The starting design was a 64-residue minibinder modelled against a DUF4410 domain-containing protein from Sphingomonadales.

Target sequence: MNRIAFAAIAAFSLSACTSSMLTVEQPYAGSQRFTTATVVRAPSSVTIDPDDLGYTNRRLETALFSGQSPVFDPGQQLTIRWRYVGFDEGSRVGRWLAPGVAGGSKIVLEAEFVDQGGRILSTVRSQAEVGAGLIGGTGKSGIDKAVEEIADYAAANFQ

Starting binder sequence: MRYYSFYIYPDGRVEVKAYRPDDRRRYRAPRGARVVVVMATRSSPEYREAERAARRLARRLLAQ

Computed backbone of the complex, before any changes:
């Protein structure tokens, strides 16, 4: 019955050891707040495993629309356009998408916050290491953290 | 581990503030400033990387 202990250790380790960096490329200068949002993927020149793209979308939707205090309801007031951008040091999809790879690659996830008129109100980039959470289990912990940062930014500036 | 917000002003000044994990002000910039936000230990390589990114951005703004 050590599987419960492993899960507890993984959760604690992920929480205590995870770091991330978010850069506000274009800060929100307005004061309008939004009650509804939709999430869409924008085109990207970076090749990403389709399963990771699907996972990223689901985590963004969960972070923005689920829980006791969702950031937004689903709707069309604000569009959150996201894409993978930037650079990992390896430039190889397999290496930086592979779970648990030592030496860790980085992901850079960009989000644009767009109003109904198509104006980009704000742009952020969230950077996290892929595979950093070896004790925590999945190669997706960097995606989780990047998504969490974007959702927290959205809550602070647009909700 | 804490959040640190580096504010990068058009004159090249870089200011850093520490925030509690639940303080949303870490993501809000003063008018005219750019922001780099990092979650790290103050002594960590991740903190130093964010500081370097902020200073690189400051140099770019001064070159404009």
């Amino acid at each position: 019955m050590n599987r419960i202990a492993f899960a507890a250790i993984a959760a604690f380790s992920l929480s205590a050891c995870t770091s991330s960096m978010l850069t506000v490329e274009q800060p929100y200068a307005g004061s309008q707040r939004f009650t509804t949002a939709t999430v869409v993927r924008a085109p990207s020149s970076v090749t990403i495993d389709p399963d990771d793209l699907g996972y990223t979308n689901r985590r963004l939707e969960t972070a923005l629309f689920s829980g006791q205090s969702p950031v937004f309801d689903p709707g069309q007031q604000l569009t959150i356009r996201w894409r993978y951008v930037g650079f990992d040091e390896g430039s190889r999809v397999g290496r930086w998408l592979a779970p648990g790879v030592a030496g860790g690659s980085k992901i850079v996830l960009e989000a644009e916050f767009v109003d109904q008129g198509g104006r980009i109100l704000s742009t952020v980039r969230s950077q996290a290491e892929v595979g950093a959470g070896l004790i925590g289990g999945t190669g997706k912990s960097g995606i989780d953290k990047a998504v969490e940062e974007i959702a927290d930014y959205a809550a602070a500036n647009f909700q | 581990m804490r959040y640190y917000s580096f504010y990068i002003y058009p004159d090249g000044r870089v200011e850093v503030k520490a925030y509690r994990p639940d303080d949303r002000r870490r993501y809000r910039a003063p008018r005219g400033a750019r922001v780099v936000v990092v979650m790290a230990t103050r002594s960590s390589p991740e903190y130093r990387e964010a500081e370097r990114a902020a200073r690189r951005l400051a140099r770019r703004l001064l070159a404009q």

Every structure and binding outcome here was computed, and no experimental affinity measurement backs any of them.

The binder's third strand lay alongside a target strand, with Val35, Val37 and Met39 making backbone hydrogen bonds to target Val24, Leu22 and Ser20, respectively. On one side, a binder loop met a target helix: Arg26 formed a salt bridge with target Asp152, and Tyr27 nestled among target Leu22, Asp152, Tyr153 and Ala156. On the other, binder Val36 and Ala53 covered target Met21, while Glu49 on the binder's helix reached target Lys106 and Gln127.

## Step 1: V36Y and A50F

The V36Y/A50F variant was predicted to bind the target worse than the starting design. Binder Val36, on the third strand, had rested against target Met21 and Thr23, and Ala50, on the helix, had grazed Met21. The variant could not be placed reliably. Two aromatic rings may have crowded the space around Met21, though neither change was tested separately. Both were dropped.

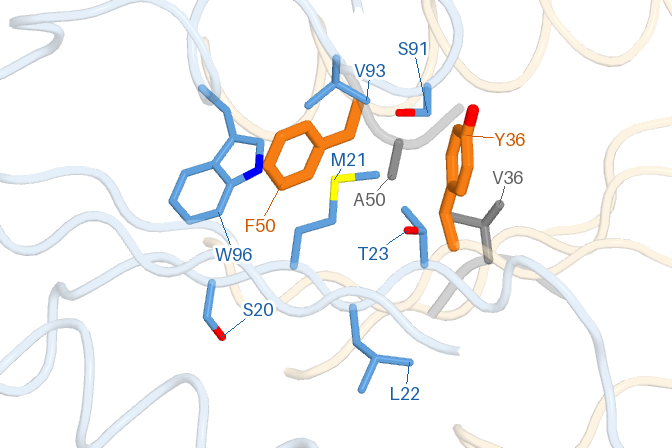
V36Y and A50F near target Met21 and Thr23, with old side chains in gray, new ones in orange and target residues in blue. Dashes in these pictures mark polar contacts in a single prediction; the text goes by what most predictions agree on, which may be fewer bonds.

## Step 2: Y47F

Taken alone, Y47F left modelled binding about as tight as in the running best. This helix position made no lasting contact with the target as either residue, so the lost hydroxyl apparently mattered little. Tyr47 stayed.

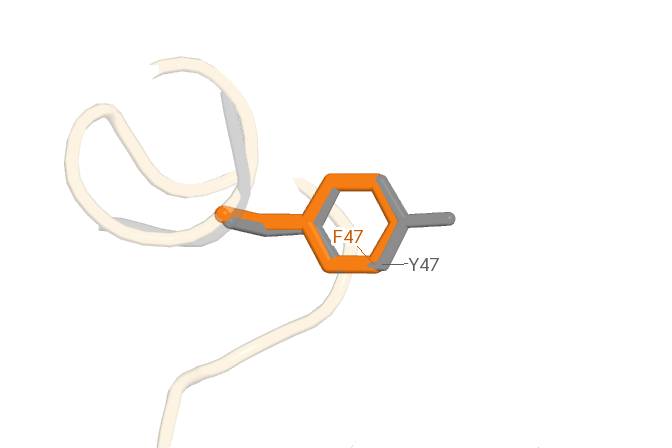
Y47F, with no target residue near enough to be drawn.

## Step 3: Y3R

Y3R was expected to leave affinity about intact. On the binder's first strand, Tyr3 had only brushed target Lys145 and Glu149. Arginine formed a salt bridge with Glu149 but brought positive charge close to Lys145, and binder Tyr27 lost its backbone hydrogen bond to target Asn157. Gains and costs may have cancelled, and the change was not kept.

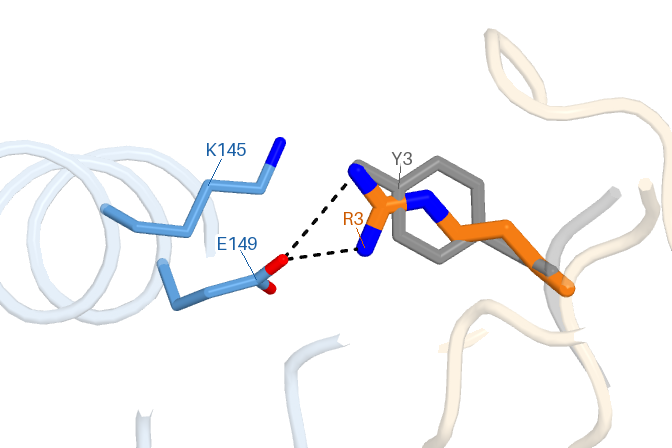
Y3R beside target Lys145 and Glu149.

## Step 4: R26N and V37F

The R26N/V37F variant was predicted to bind less well. Its position on the target was uncertain, leaving only the old contacts to reason from. Asparagine could not reproduce the salt bridge from binder Arg26 to target Asp152, and a bulky ring at 37 might have disturbed the strand pairing with target Leu22. Either could have been responsible, and both were discarded.

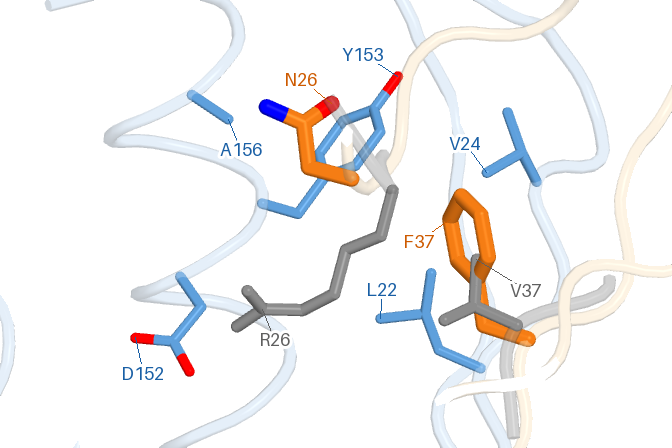
R26N and V37F with target Leu22, Val24, Asp152 and Tyr153.

## Step 5: A53M

The A53M variant was computed to bind about as tightly as the running best. Ala53 on the binder's helix had sat against target Met21, whereas the longer methionine reached target Trp96. This looked like an even trade between hydrophobic contacts, so alanine remained.

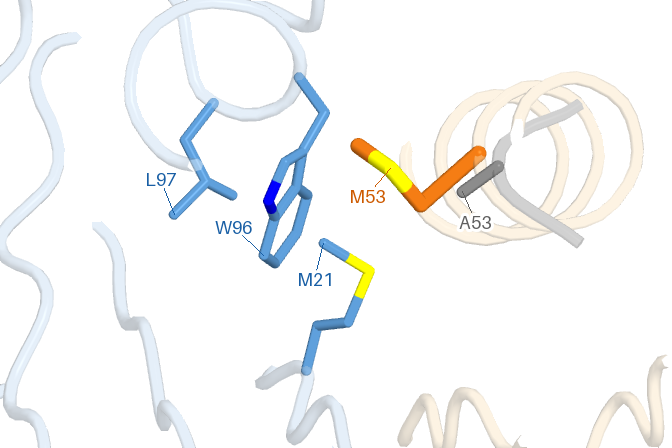
A53M near target Met21, Trp96 and Leu97.

## Step 6: R24F

R24F was predicted to make little difference to affinity. Binder loop residue Arg24 had leaned on target Ala156, and phenylalanine lay against target Asp152 instead. The positive charge seemed dispensable in this design, but the ring offered no evident advantage and was not adopted.

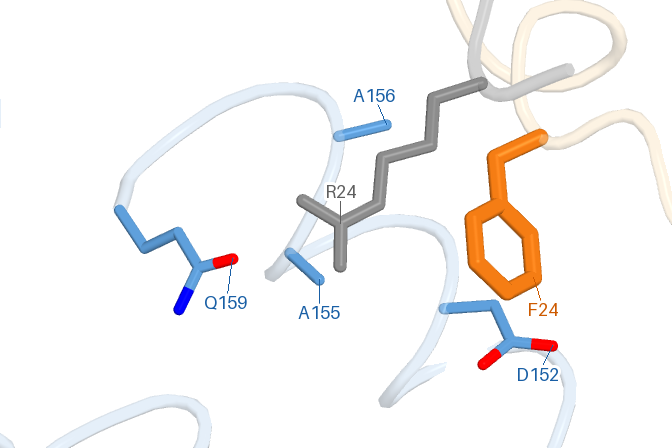
R24F beside target Asp152 and Ala156.

## Step 7: Y3F and E49K

The Y3F/E49K variant was predicted to bind worse. Binder Tyr3 had been marginal to the interface, while Glu49 had made a salt bridge with target Lys106 and a hydrogen bond to target Gln127. No dependable model of the new complex emerged. Reversing the charge opposite Lys106 was a plausible cause, although this pair could not establish it. Neither change was retained.

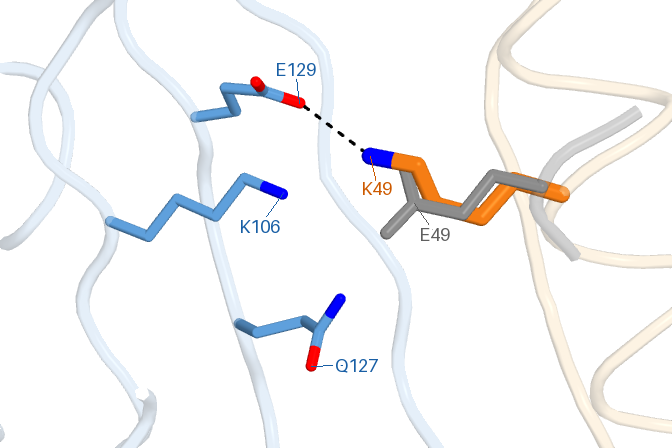
E49K with target Lys106, Gln127 and Glu129.

## Step 8: R24A and Y27W

The R24A/Y27W variant was computed to bind less tightly than the running best, and its docking was unresolved. Alanine removed most of the binder side chain that had touched target Ala156. Tryptophan replaced a tyrosine that had fitted between the target's strand and helix and hydrogen-bonded to target Glu149. The larger ring may have fitted poorly, but the two effects could not be separated. Both changes were dropped.

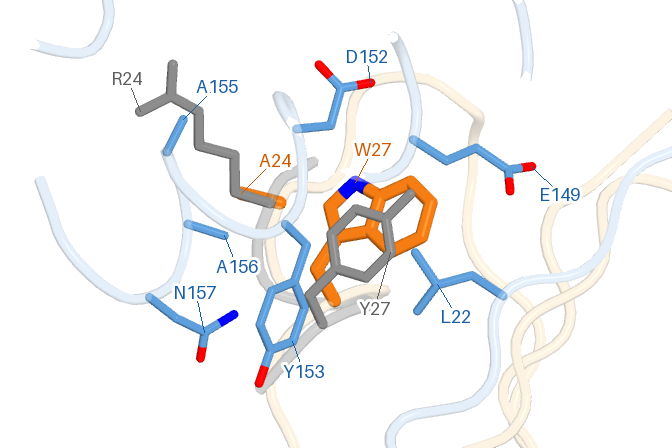
R24A and Y27W among target Leu22, Glu149, Asp152, Tyr153 and Ala156.

## Step 9: R34W

R34W was expected to leave affinity much as it was. Arg34, on the binder's third strand, had skimmed target Val24 and Glu25. Tryptophan lay against target Glu25 and Pro27 and hydrogen-bonded to the Glu25 backbone. The contacts did not explain why this brought no gain. Arg34 stayed.

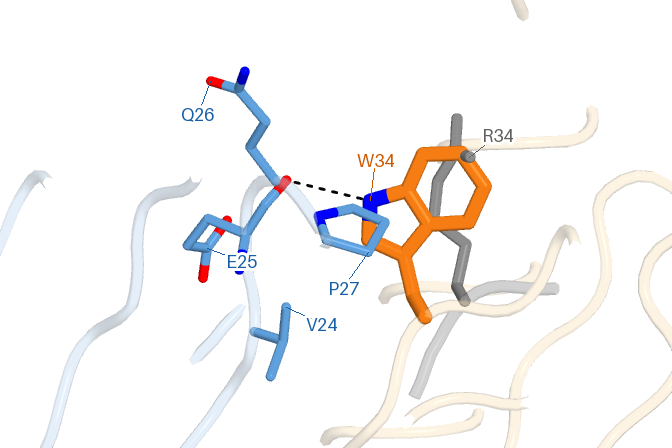
R34W beside target Glu25 and Pro27.

## Step 10: M39K and E46A

The M39K/E46A variant was predicted to bind better. Binder Met39 had paired with the backbone of target Ser20 and rested on target Lys145, whereas lysine only grazed Ser20. On the binder's helix, Glu46 had touched target Ser19 while sitting near the like-charged target Glu129; alanine kept just a faint contact with Ser19. Relief of that repulsion may have outweighed the lost contacts, though neither change was isolated. The pair became the running best.

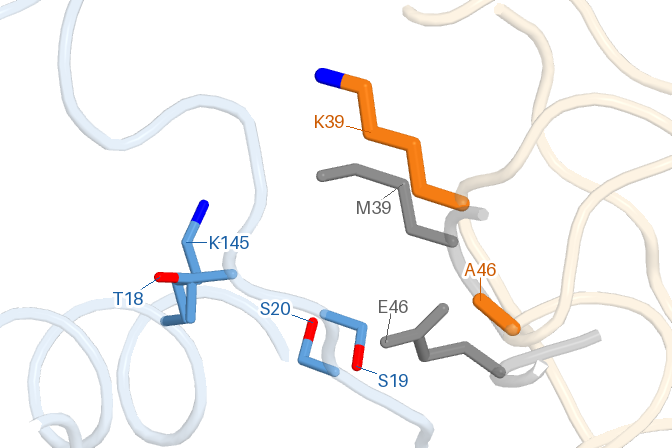
M39K and E46A near target Ser19, Ser20 and Lys145.

## Step 11: R26H, V36L and R56K

The R26H/V36L/R56K variant was computed to bind far less tightly than the running best. It could not be positioned with confidence. Histidine, shorter and mostly neutral, was probably a poor substitute for binder Arg26 opposite target Asp152. Leucine added bulk where Val36 had met target Met21 and Thr23, while binder Arg56 had scarcely reached target Asp88. Positions 26 and 36 were the likelier sources of the loss, and all three changes were rejected.

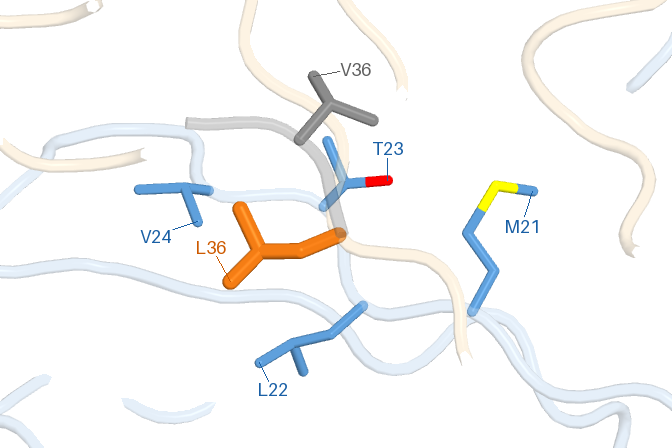
V36L beside target Met21 and Thr23.

## Step 12: K17R

K17R was expected to leave affinity roughly unchanged. The swap preserved the charge on the binder's second strand, and neither side chain engaged the target consistently. Lys17 was retained.

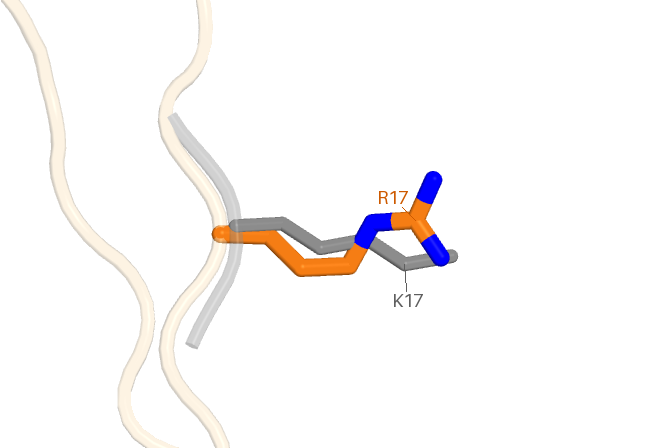
K17R, with no target residue within drawing range.

## Step 13: L57R

The L57R variant was predicted to bind worse. Leu57 on the binder's helix had made no stable target contact. Arginine gained a salt bridge with target Glu25, but binder Tyr27 lost its backbone hydrogen bond to target Asn157. Leucine may have supported the binder's own packing, which an exposed ion pair would not replace. The change was dropped.

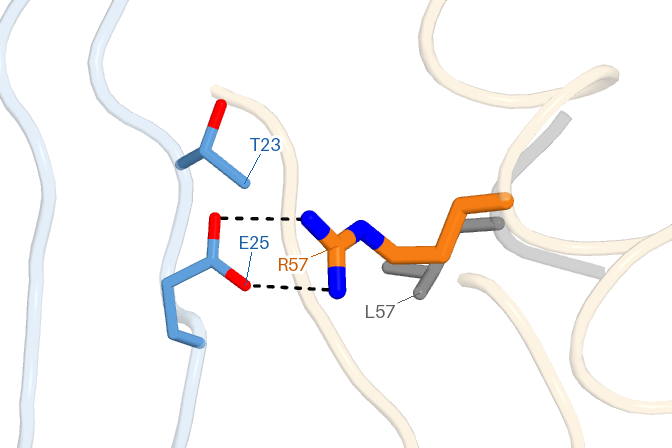
L57R near target Thr23 and Glu25.

## Step 14: V35L

Taken alone, V35L made modelled binding far tighter than in the running best. Both residues paired with the backbone of target Val24 and lay against its side chain. Elsewhere, binder Arg24 gained a hydrogen bond to the backbone of target Ala155. Leucine's extra reach may have filled the space beside Val24 more snugly, although the contacts alone hardly explained so large an effect. Leu35 was carried forward.

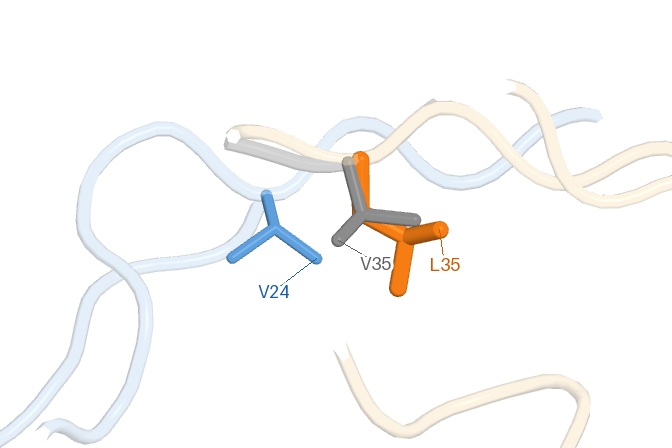
V35L against target Val24.

## Step 15: L35Y

L35Y was expected to lower affinity sharply. Tyrosine kept both the backbone pairing and the side-chain contact with target Val24, so no missing interaction accounted for the result. Together with step 14, it suggested a preference in size and shape, with valine somewhat short and tyrosine too bulky or polar. Leu35 stayed.

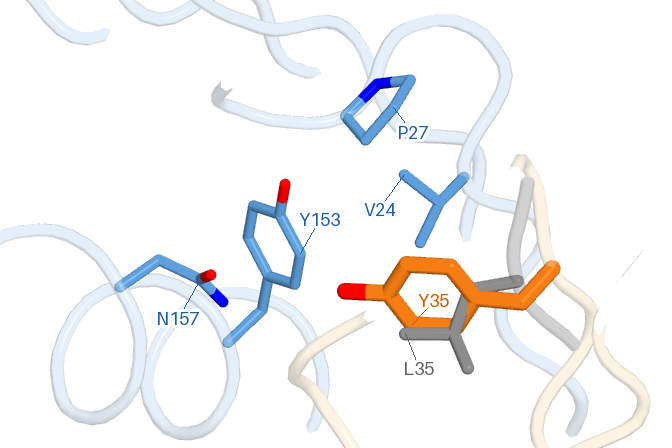
L35Y with target Val24, Pro27, Tyr153 and Asn157.

## Step 16: Y27H, A33V and K39F

The Y27H/A33V/K39F variant was predicted to bind better. Binder His27 gave up tyrosine's contact with target Leu22, kept those with Asp152, Tyr153 and Asn157, and hydrogen-bonded to Glu149. In the binder's loop, Val33 lost alanine's faint touch on target Pro27. Phe39 restored backbone pairing with target Ser20 and settled against target Ala16 and Lys145, whose long side chain offers a ring some nonpolar surface.

Binder Met1 also gained contact with target Ser19, and Tyr3 hydrogen-bonded to target Lys145 and Glu149. This end of the interface seemed better seated, but no single change could be credited. All three entered the running best.

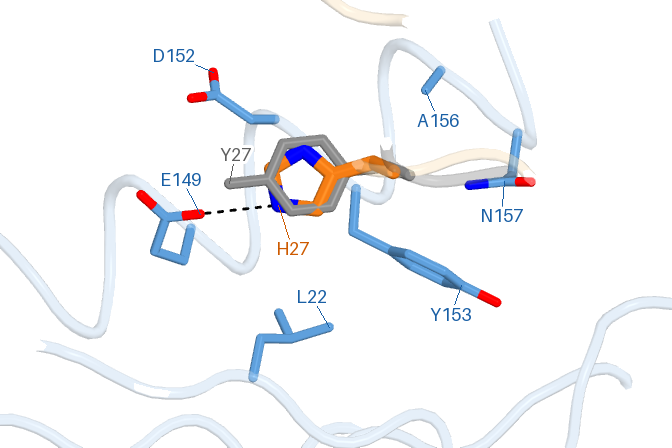
Y27H among target Leu22, Glu149, Asp152, Tyr153 and Asn157.

## Step 17: H27Y, L35V and A46E

The H27Y/L35V/A46E variant, which restored three starting residues, was computed to bind far less tightly than the running best. Binder Tyr27 regained target Leu22 and Ala156 but lacked the backbone hydrogen bond to Asn157. Val35 still paired with target Val24, and Glu46 again approached the negative charge of target Glu129. Binder Glu49 also lost its contacts with target Met21 and Gln127. The outcome agreed with steps 10 and 14 without showing each change's share, and none was kept.

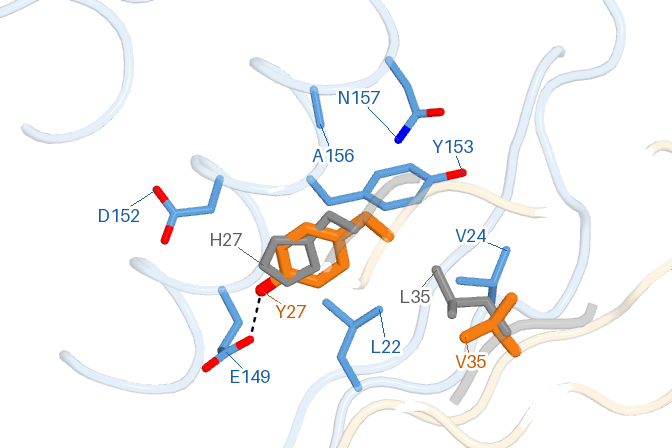
H27Y and L35V with target Leu22, Val24, Tyr153 and Asn157.

## Step 18: E49K

E49K, this time by itself, was expected to lower affinity. Binder Glu49 had touched target Met21 while bonding to Lys106 and Gln127. Lysine lost these interactions and put like charge near Lys106, and binder Ala53 slipped off Met21. A new salt bridge with target Glu129 apparently did not compensate. This supported the suspicion from step 7, and Glu49 stayed.

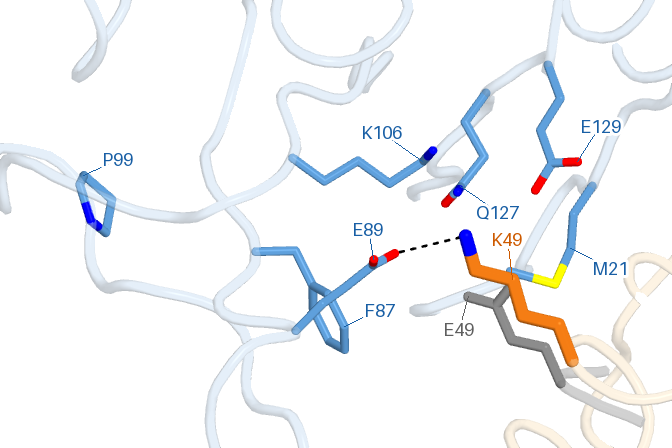
E49K near target Met21, Lys106, Gln127 and Glu129.

## The final design

The best design overall came from step 16 and differed from the start by Y27H, A33V, V35L, M39F and E46A. It was predicted to bind far better than the starting design, through a confidently modelled interface.

Final binder sequence: MRYYSFYIYPDGRVEVKAYRPDDRRRHRAPRGVRLVVVFATRSSPAYREAERAARRLARRLLAQ

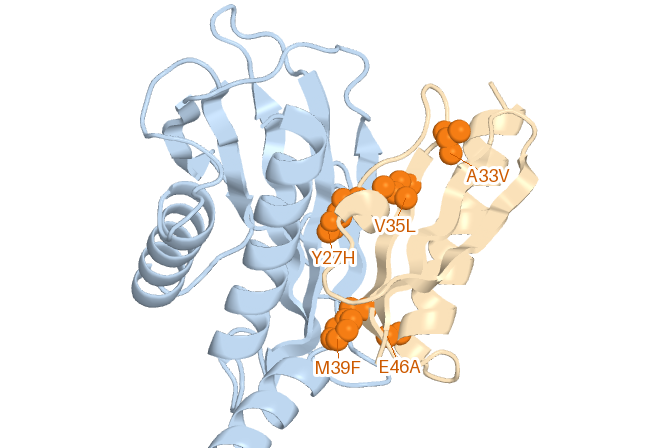
The final complex, with the target in pale blue, the binder in pale orange and side chains that differ from the start as orange spheres.

## What the predictions favored

The favored binder paired its backbone at positions 35, 37 and 39 with target Val24, Leu22 and Ser20. The clearest side-chain preference was for leucine at 35, a medium-sized aliphatic residue, over valine or tyrosine. Phe39 against target Ala16 and Lys145, and His27 against the target helix, belonged to the best combination but were never tested singly.

The predictions also favored an acid at binder position 49, facing target Lys106 and Gln127. With less certainty, they favored arginine at 26 opposite target Asp152, a small neutral residue at 46 near target Glu129, and compact hydrophobic residues at 36 and 50 around target Met21.

Tyrosine at 35, lysine at 49 and arginine at 57 were the clearest things to avoid, and combinations adding bulk at 36 or 37 also fared poorly. New salt bridges from positions 3, 49 and 57 never improved predicted binding, each having come at the expense of an existing contact.